Mutating a nanobody against a Paenibacillus glutaredoxin domain

The target is a glutaredoxin domain-containing protein from Paenibacillus.

Target sequence: MLNEVLIYTKSNCIFCQKIKEWMGENKINFTDIDITNINDLKLLREIKGVPYTIIKRSGKETVICGFNPNKLRETLL

Starting nanobody, numbered sequentially along the chain: QVQLQESGGGLVAAGGSLRLSCAASGNISGILSVGWYRQAPGKERELVASIDFDDITYYADSVKGRFTISRDNAKNTVYLAMASLKPEDTAVYYCAAAEAEFDEFGVKDSSLWDYWGQGTQVTVSS

Computed backbone of the complex, before any changes:
Amino acid sequence: MLNEVLIYTKSNCIFCQKIKEWMGENKINFTDIDITNINDLKLLREIKGVPYTIIKRSGKETVICGFNPNKLRETLL
Amino acid sequence: QVQLQESGGGLVAAGGSLRLSCAASGNISGILSVGWYRQAPGKERELVASIDFDDITYYADSVKGRFTISRDNAKNTVYLAMASLKPEDTAVYYCAAAEAEFDEFGVKDSSLWDYWGQGTQVTVSS
């Protein structure tokens, strides 16, 4: 299945570590984007907290805020 | 479906104490965070305190050292112990729950919380 998974994270973020561990345990490839590297102010305003996960699948986009394992399962598994 | 029931509000003199309770029922197995928000007349709803499944807590600066959040998993209840109460603590206090764990910014965003109680009034007289 061709999913693109983007996870916006920051340093010293326990739940950023937890979501990445969850992805690894479920064999889901993802891109980790540190929010300190983002210059797009409009995007930074949209990221209300980390981890902030965007899942793109066949033109559809799902946003999951925080570490929400039930919603991650529903969306990716 | 999750139902949250607050209790323990009331009228108290400045310097007094109250303990709020939030009892959860229904399909609660997915709940990972519980928080207390408050809303004073004419103000926006604000986070007071939160606790998650990993026992990580956050407190608003205005309540640090005076309020303590705790949970009793056997009773599916979260408590907010409020001490050294001030008239500016007067507000409707709401229990909220979420199926997620958040960082310090996410907990302050009321739109991210999935379930809300009806609120309980706390009035602190001067």

Every structure and outcome here reflects how a predictive model sees the interface, and none is a laboratory measurement.

The first mutant combines L32→S in CDR1 with L112→P in CDR3, and it ranks far lower than the starting design, which remains the template, the best design so far. The leucines rest against the target's P69 and C65 respectively, whereas the mutant cannot be placed reliably. Serine gives up nonpolar surface and proline constrains the backbone, so either could be responsible.

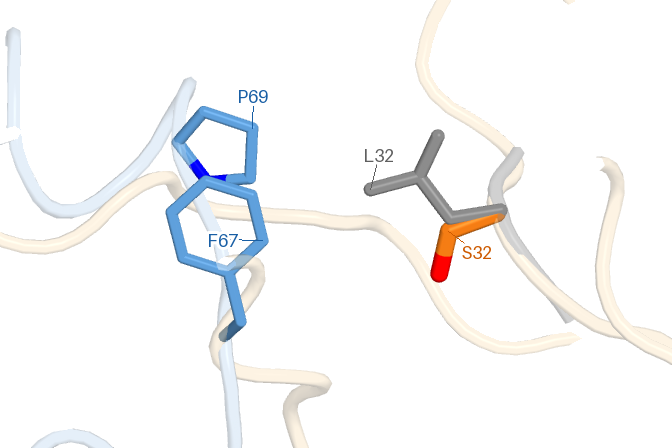
L32→S near target F67 and P69, with the mutant laid onto the template's pose, the old side chain gray, the new one orange and target residues blue. Here and below, any dashes link polar atoms that lie close in one sampled model; the description keeps to bonds found in a majority of the models.

Pairing L32→I with S111→R in CDR3 also ranks far lower, and the pose is uncertain. Isoleucine keeps the hydrophobic character that suits the target's P69, but branches closer to the backbone. S111 only grazes the target's K48, and arginine might crowd or repel that lysine. The effects cannot be separated.

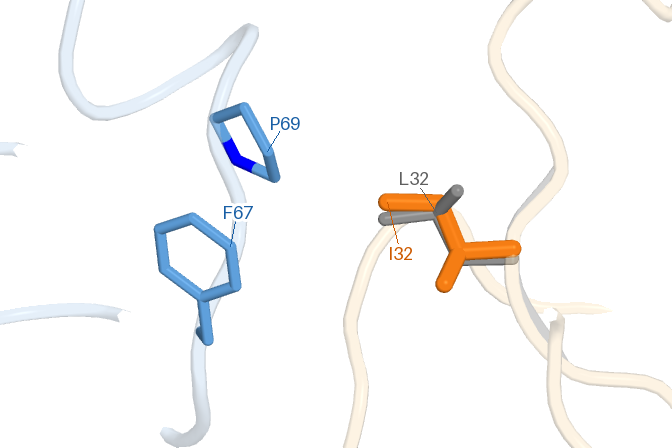
L32→I with target F67 and P69.

With I56→R in CDR2, the design ranks lower. Isoleucine lies against F15 in a target helix, and arginine reaches both F15 and I14. The wider contact brings no benefit, perhaps because it puts a charge on a hydrophobic patch.

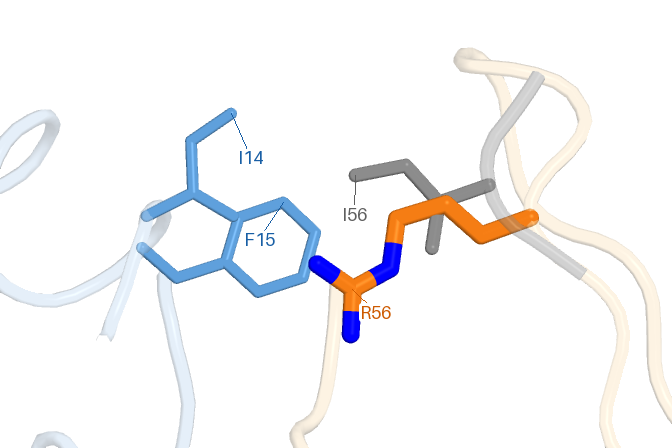
I56→R with target I14 and F15.

A100→N in CDR3 ranks far below the template. The alanine sits against N68 in a target loop, and with asparagine there is no dependable pose. A spot that accommodates a methyl group may lack room for a larger, polar amide.

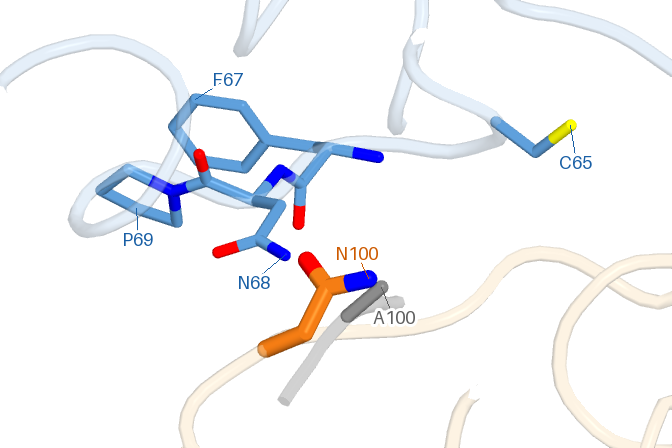
A100→N with target C65, F67, N68 and P69.

The CDR3 mutation D109→N ranks far lower too. Aspartate forms a salt bridge with the target's K48, while the asparagine mutant has no convincing placement. Since the side chains are nearly the same size, the lost negative charge is the likely cause.

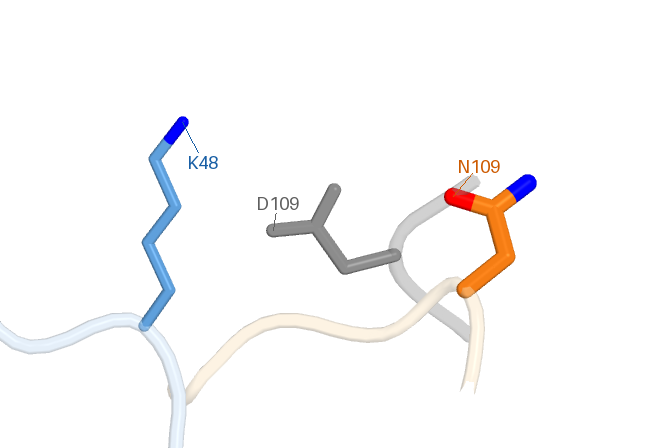
D109→N with target K48.

Making D103→S, also in CDR3, puts the design far lower in the ranking. D103 forms a salt bridge with the target's K10, lies against G49 and V50, and hydrogen bonds to the V50 backbone. Serine is shorter and neutral, so it probably cannot tie these target loops together, and the mutant's pose is unresolved.

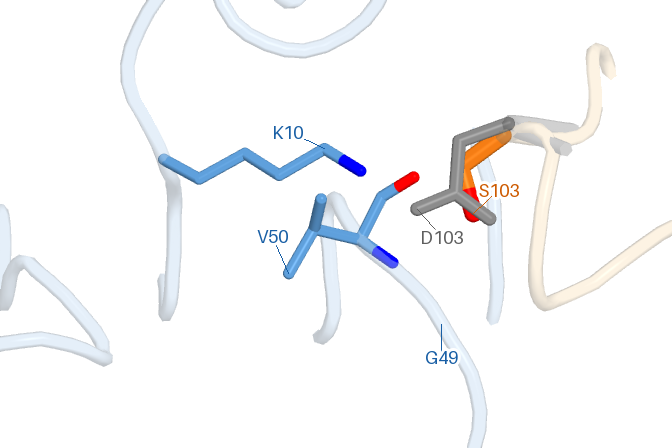
D103→S near target K10, G49 and V50, with the mutant laid onto the template's pose.

F102→W in CDR3 ranks higher and becomes the template. Phenylalanine rests on the target's G66. Tryptophan covers both G66 and the strand residue C65, and hydrogen bonds to the C65 backbone. A glycine leaves room for a broad ring, and the indole NH offers a donor that phenylalanine lacks, which plausibly explains the gain.

The surrounding contacts adjust as well. The binder's D52 now meets the target's F15, while D103 settles against K10 and adds a backbone-to-backbone hydrogen bond with V50. The binder's D109 loses its salt bridge with K48.

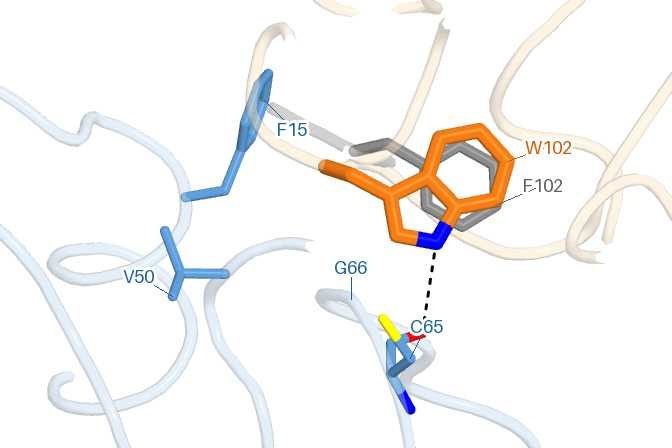
F102→W with target F15, V50, C65 and G66.

On this template, S111→L ranks far lower. The serine now hydrogen bonds to the target's K48, and the leucine mutant cannot be positioned with confidence. Leucine removes the hydroxyl and adds bulk, so this site seems to suit a small polar residue.

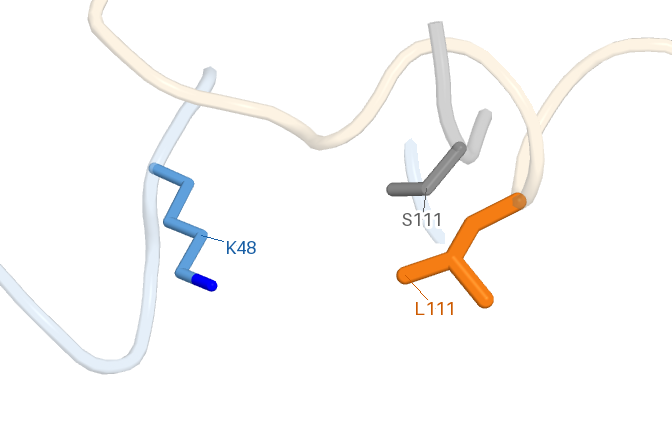
S111→L with target K48.

The CDR3 pair F105→Y and G106→D ranks lower. F105 skims the target's K10, K48 and G49, and tyrosine skims only K48 and G49. G106 brushes K48 and G49, whereas aspartate makes a backbone-to-backbone hydrogen bond with K48.

Elsewhere, the binder's D103 gains contact with the target's C13 and a hydrogen bond to the I14 backbone, and E104 leans on K10. However, the binder's D52 leaves F15, I56 leaves I14, and E101 loses its salt bridge with K18. The loop may be rearranging at the expense of helix contacts, though neither mutation can be singled out.

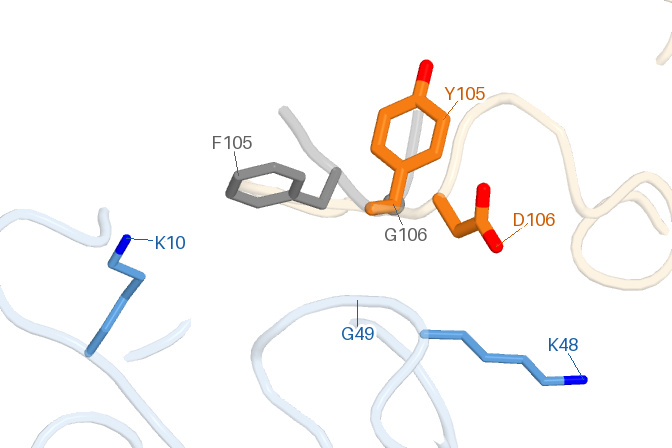
F105→Y and G106→D with target K10, K48 and G49.

Together, E101→G and F105→E in CDR3 rank higher, and both are carried into the new template. E101 contacts the target's F15 and forms a salt bridge with K18. Glycine gives these up but keeps the backbone-to-backbone hydrogen bond with F67. E105 stays peripheral, just brushing K48. The binder's L32 gains contact with F67, while I56 loses F15.

Glycine may let the loop settle more comfortably, or glutamate may complement the nearby target lysines. The contacts do not show which mutation helps, but the E101 side chain is evidently dispensable in this combination.

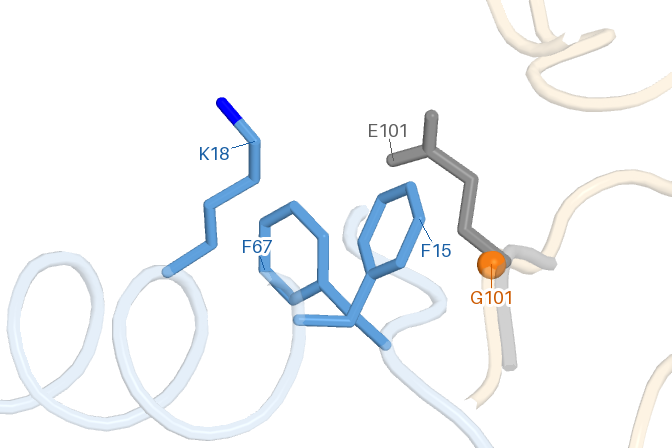
E101→G with target F15, K18 and F67.

S111→T ranks about level with the template and is not kept. Serine's hydrogen bond to the target's K48 gives way to a glancing contact. That bond therefore seems less important than staying small and polar, as threonine does and leucine does not.

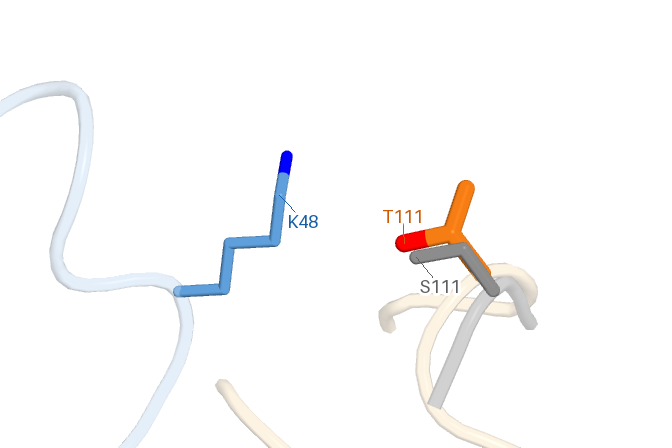
S111→T with target K48.

For E104→Q in CDR3, the ranking is far lower. Glutamate only grazes the target's K10 in this template, glutamine has no lasting target contact, and the binder's D109 also comes away from K48. These modest changes do not explain so large a fall. Longer-range attraction to the lysines may contribute, since the mutation removes a negative charge.

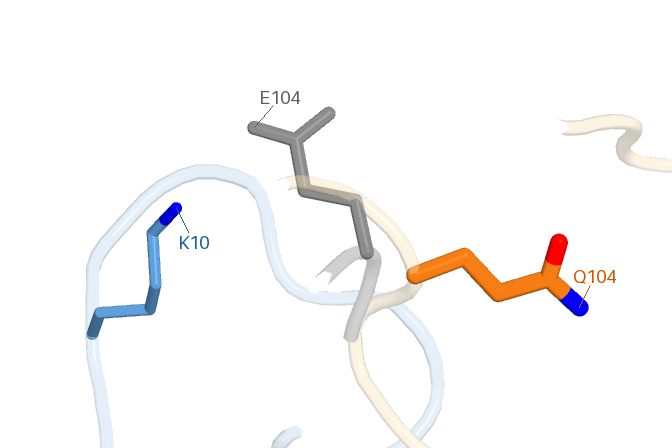
E104→Q with target K10.

Combining I56→Y with S110→P in CDR3 leaves the ranking essentially unchanged, so the template stays. Tyrosine lies against the target's I14 just as isoleucine does, and neither residue at 110 holds a contact with the target. Position 56 appears to accept another large, uncharged side chain, at least in this pairing.

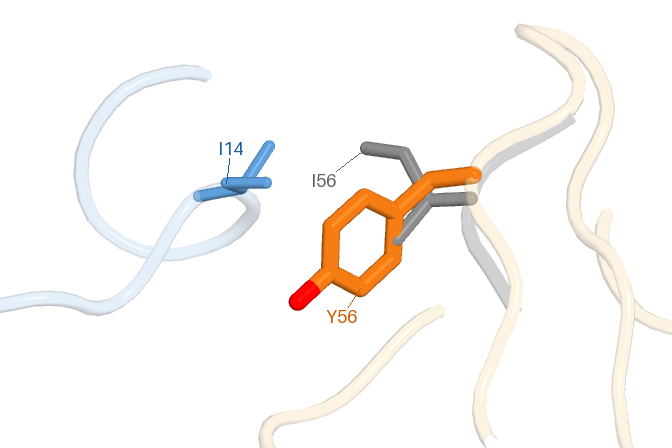
I56→Y with target I14.

D109→G ranks far lower and yields no trustworthy pose. The template's aspartate rests against the target's K48, even without the original salt bridge. Glycine removes that contact and may loosen the loop. Because asparagine also fares badly here, the negative charge is the simplest shared explanation.

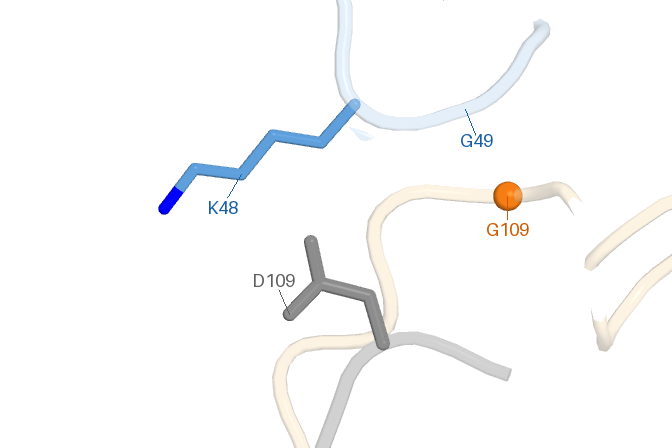
D109→G near target K48 and G49, with the mutant laid onto the template's pose.

The mutant D103→L likewise ranks far below the template, with its placement in doubt. Aspartate nestles against the target's K10 and V50, forming a salt bridge with the lysine and hydrogen bonding to the valine's backbone through side chain and main chain. Leucine has a similar branched shape but no polar tip. Taken with the serine result, this suggests that the site needs the carboxylate.

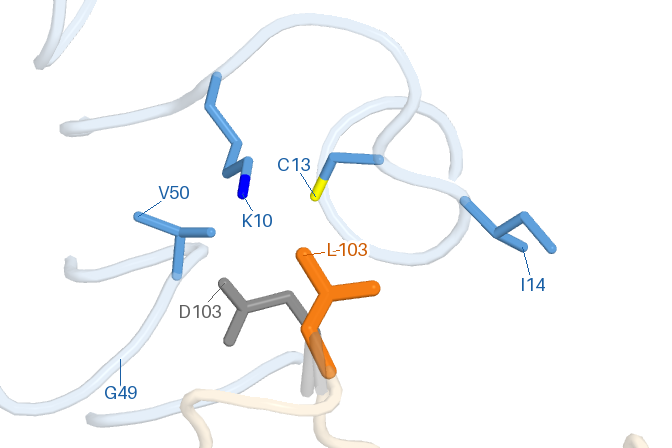
D103→L with target K10, C13, I14, G49 and V50.

V107→I in CDR3 ranks neither appreciably higher nor lower, and is not adopted. Neither side chain keeps in touch with the target, consistent with a conservative change away from the interface. The binder's I56 loses its contact with the target's I14 at no evident cost.

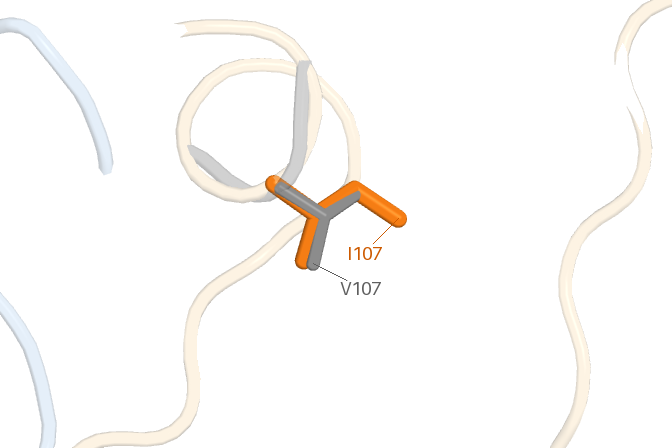
V107→I, with no target residue close enough to be drawn.

With D54→S in CDR2 and G101→L, the design ranks about the same, and the template is retained. Serine loses the aspartate's salt bridge with the target's K18 and makes no persistent contact. Leucine keeps the backbone hydrogen bond with F67 and adds side-chain contact with F15 and F67, while the binder's L32 and D52 lose their contacts with F67 and F15 respectively. Gains and losses may cancel, or neither mutation may matter much.

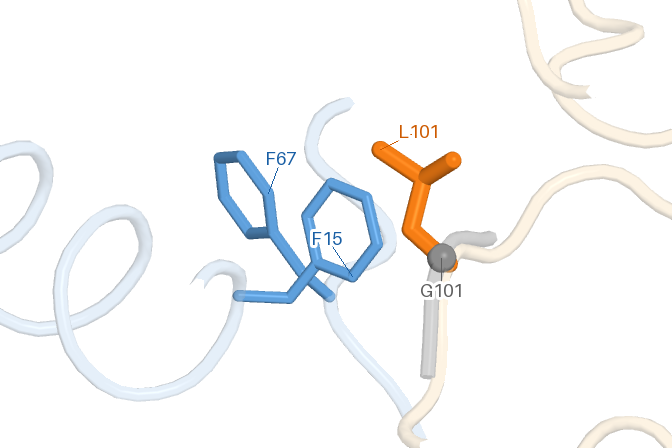
G101→L with target F15 and F67.

W102→Y ranks lower than the template. Tyrosine still covers the target's C65 and G66 but lacks the hydrogen bond to the C65 backbone. The binder's L32 also separates from F67, and D109 from K48. As with phenylalanine, an aromatic ring alone seems unable to match the indole's breadth and well-placed donor.

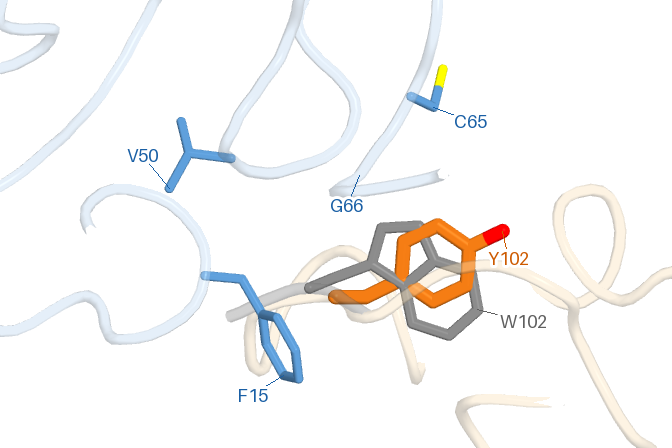
W102→Y with target F15, V50, C65 and G66.

The best design overall carries E101→G, F102→W and F105→E. It ranks far higher than the starting nanobody, and its interface is predicted with confidence.

Final sequence: QVQLQESGGGLVAAGGSLRLSCAASGNISGILSVGWYRQAPGKERELVASIDFDDITYYADSVKGRFTISRDNAKNTVYLAMASLKPEDTAVYYCAAAEAGWDEEGVKDSSLWDYWGQGTQVTVSS

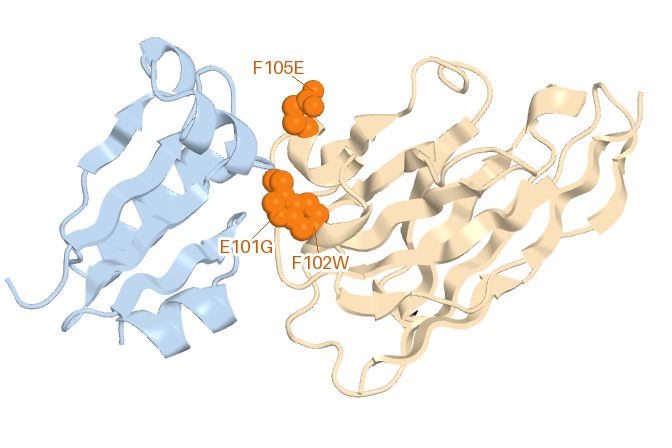
The whole final complex, with the target pale blue, the binder pale orange and the side chains that differ from the start as orange spheres.

Against this target, the predictions favor a CDR3 that combines acidic side chains with hydrogen bonds to the target's backbone. The binder's position 103 calls for aspartate, linking the target's K10 and V50. Position 102 does best with tryptophan, which covers C65 and G66 and bonds to the C65 backbone. Negative charge is also favored at 104, near K10, and at 109, beside K48, even where direct contact is modest. Alanine is preferred to asparagine at 100, against the target's N68, and a small hydroxyl side chain suits 111, next to K48.

The binder's position 101 contributes mainly through its backbone, which bonds to the target's F67 whether the residue is glutamate, glycine or leucine. Leucine is the supported choice at 32, against the target's F67 and P69, and at 112, against K48 and C65, although each is changed only alongside another mutation. The CDR2 contacts with the target's I14, F15 and K18 look more adaptable, with isoleucine or tyrosine accommodated at 56.

The predictions argue against neutralizing the binder's D103, E104 or D109, putting a bulky residue at 111, exchanging W102 for a smaller aromatic, or placing arginine at 56. They also show that added contacts alone do not make a design rank higher.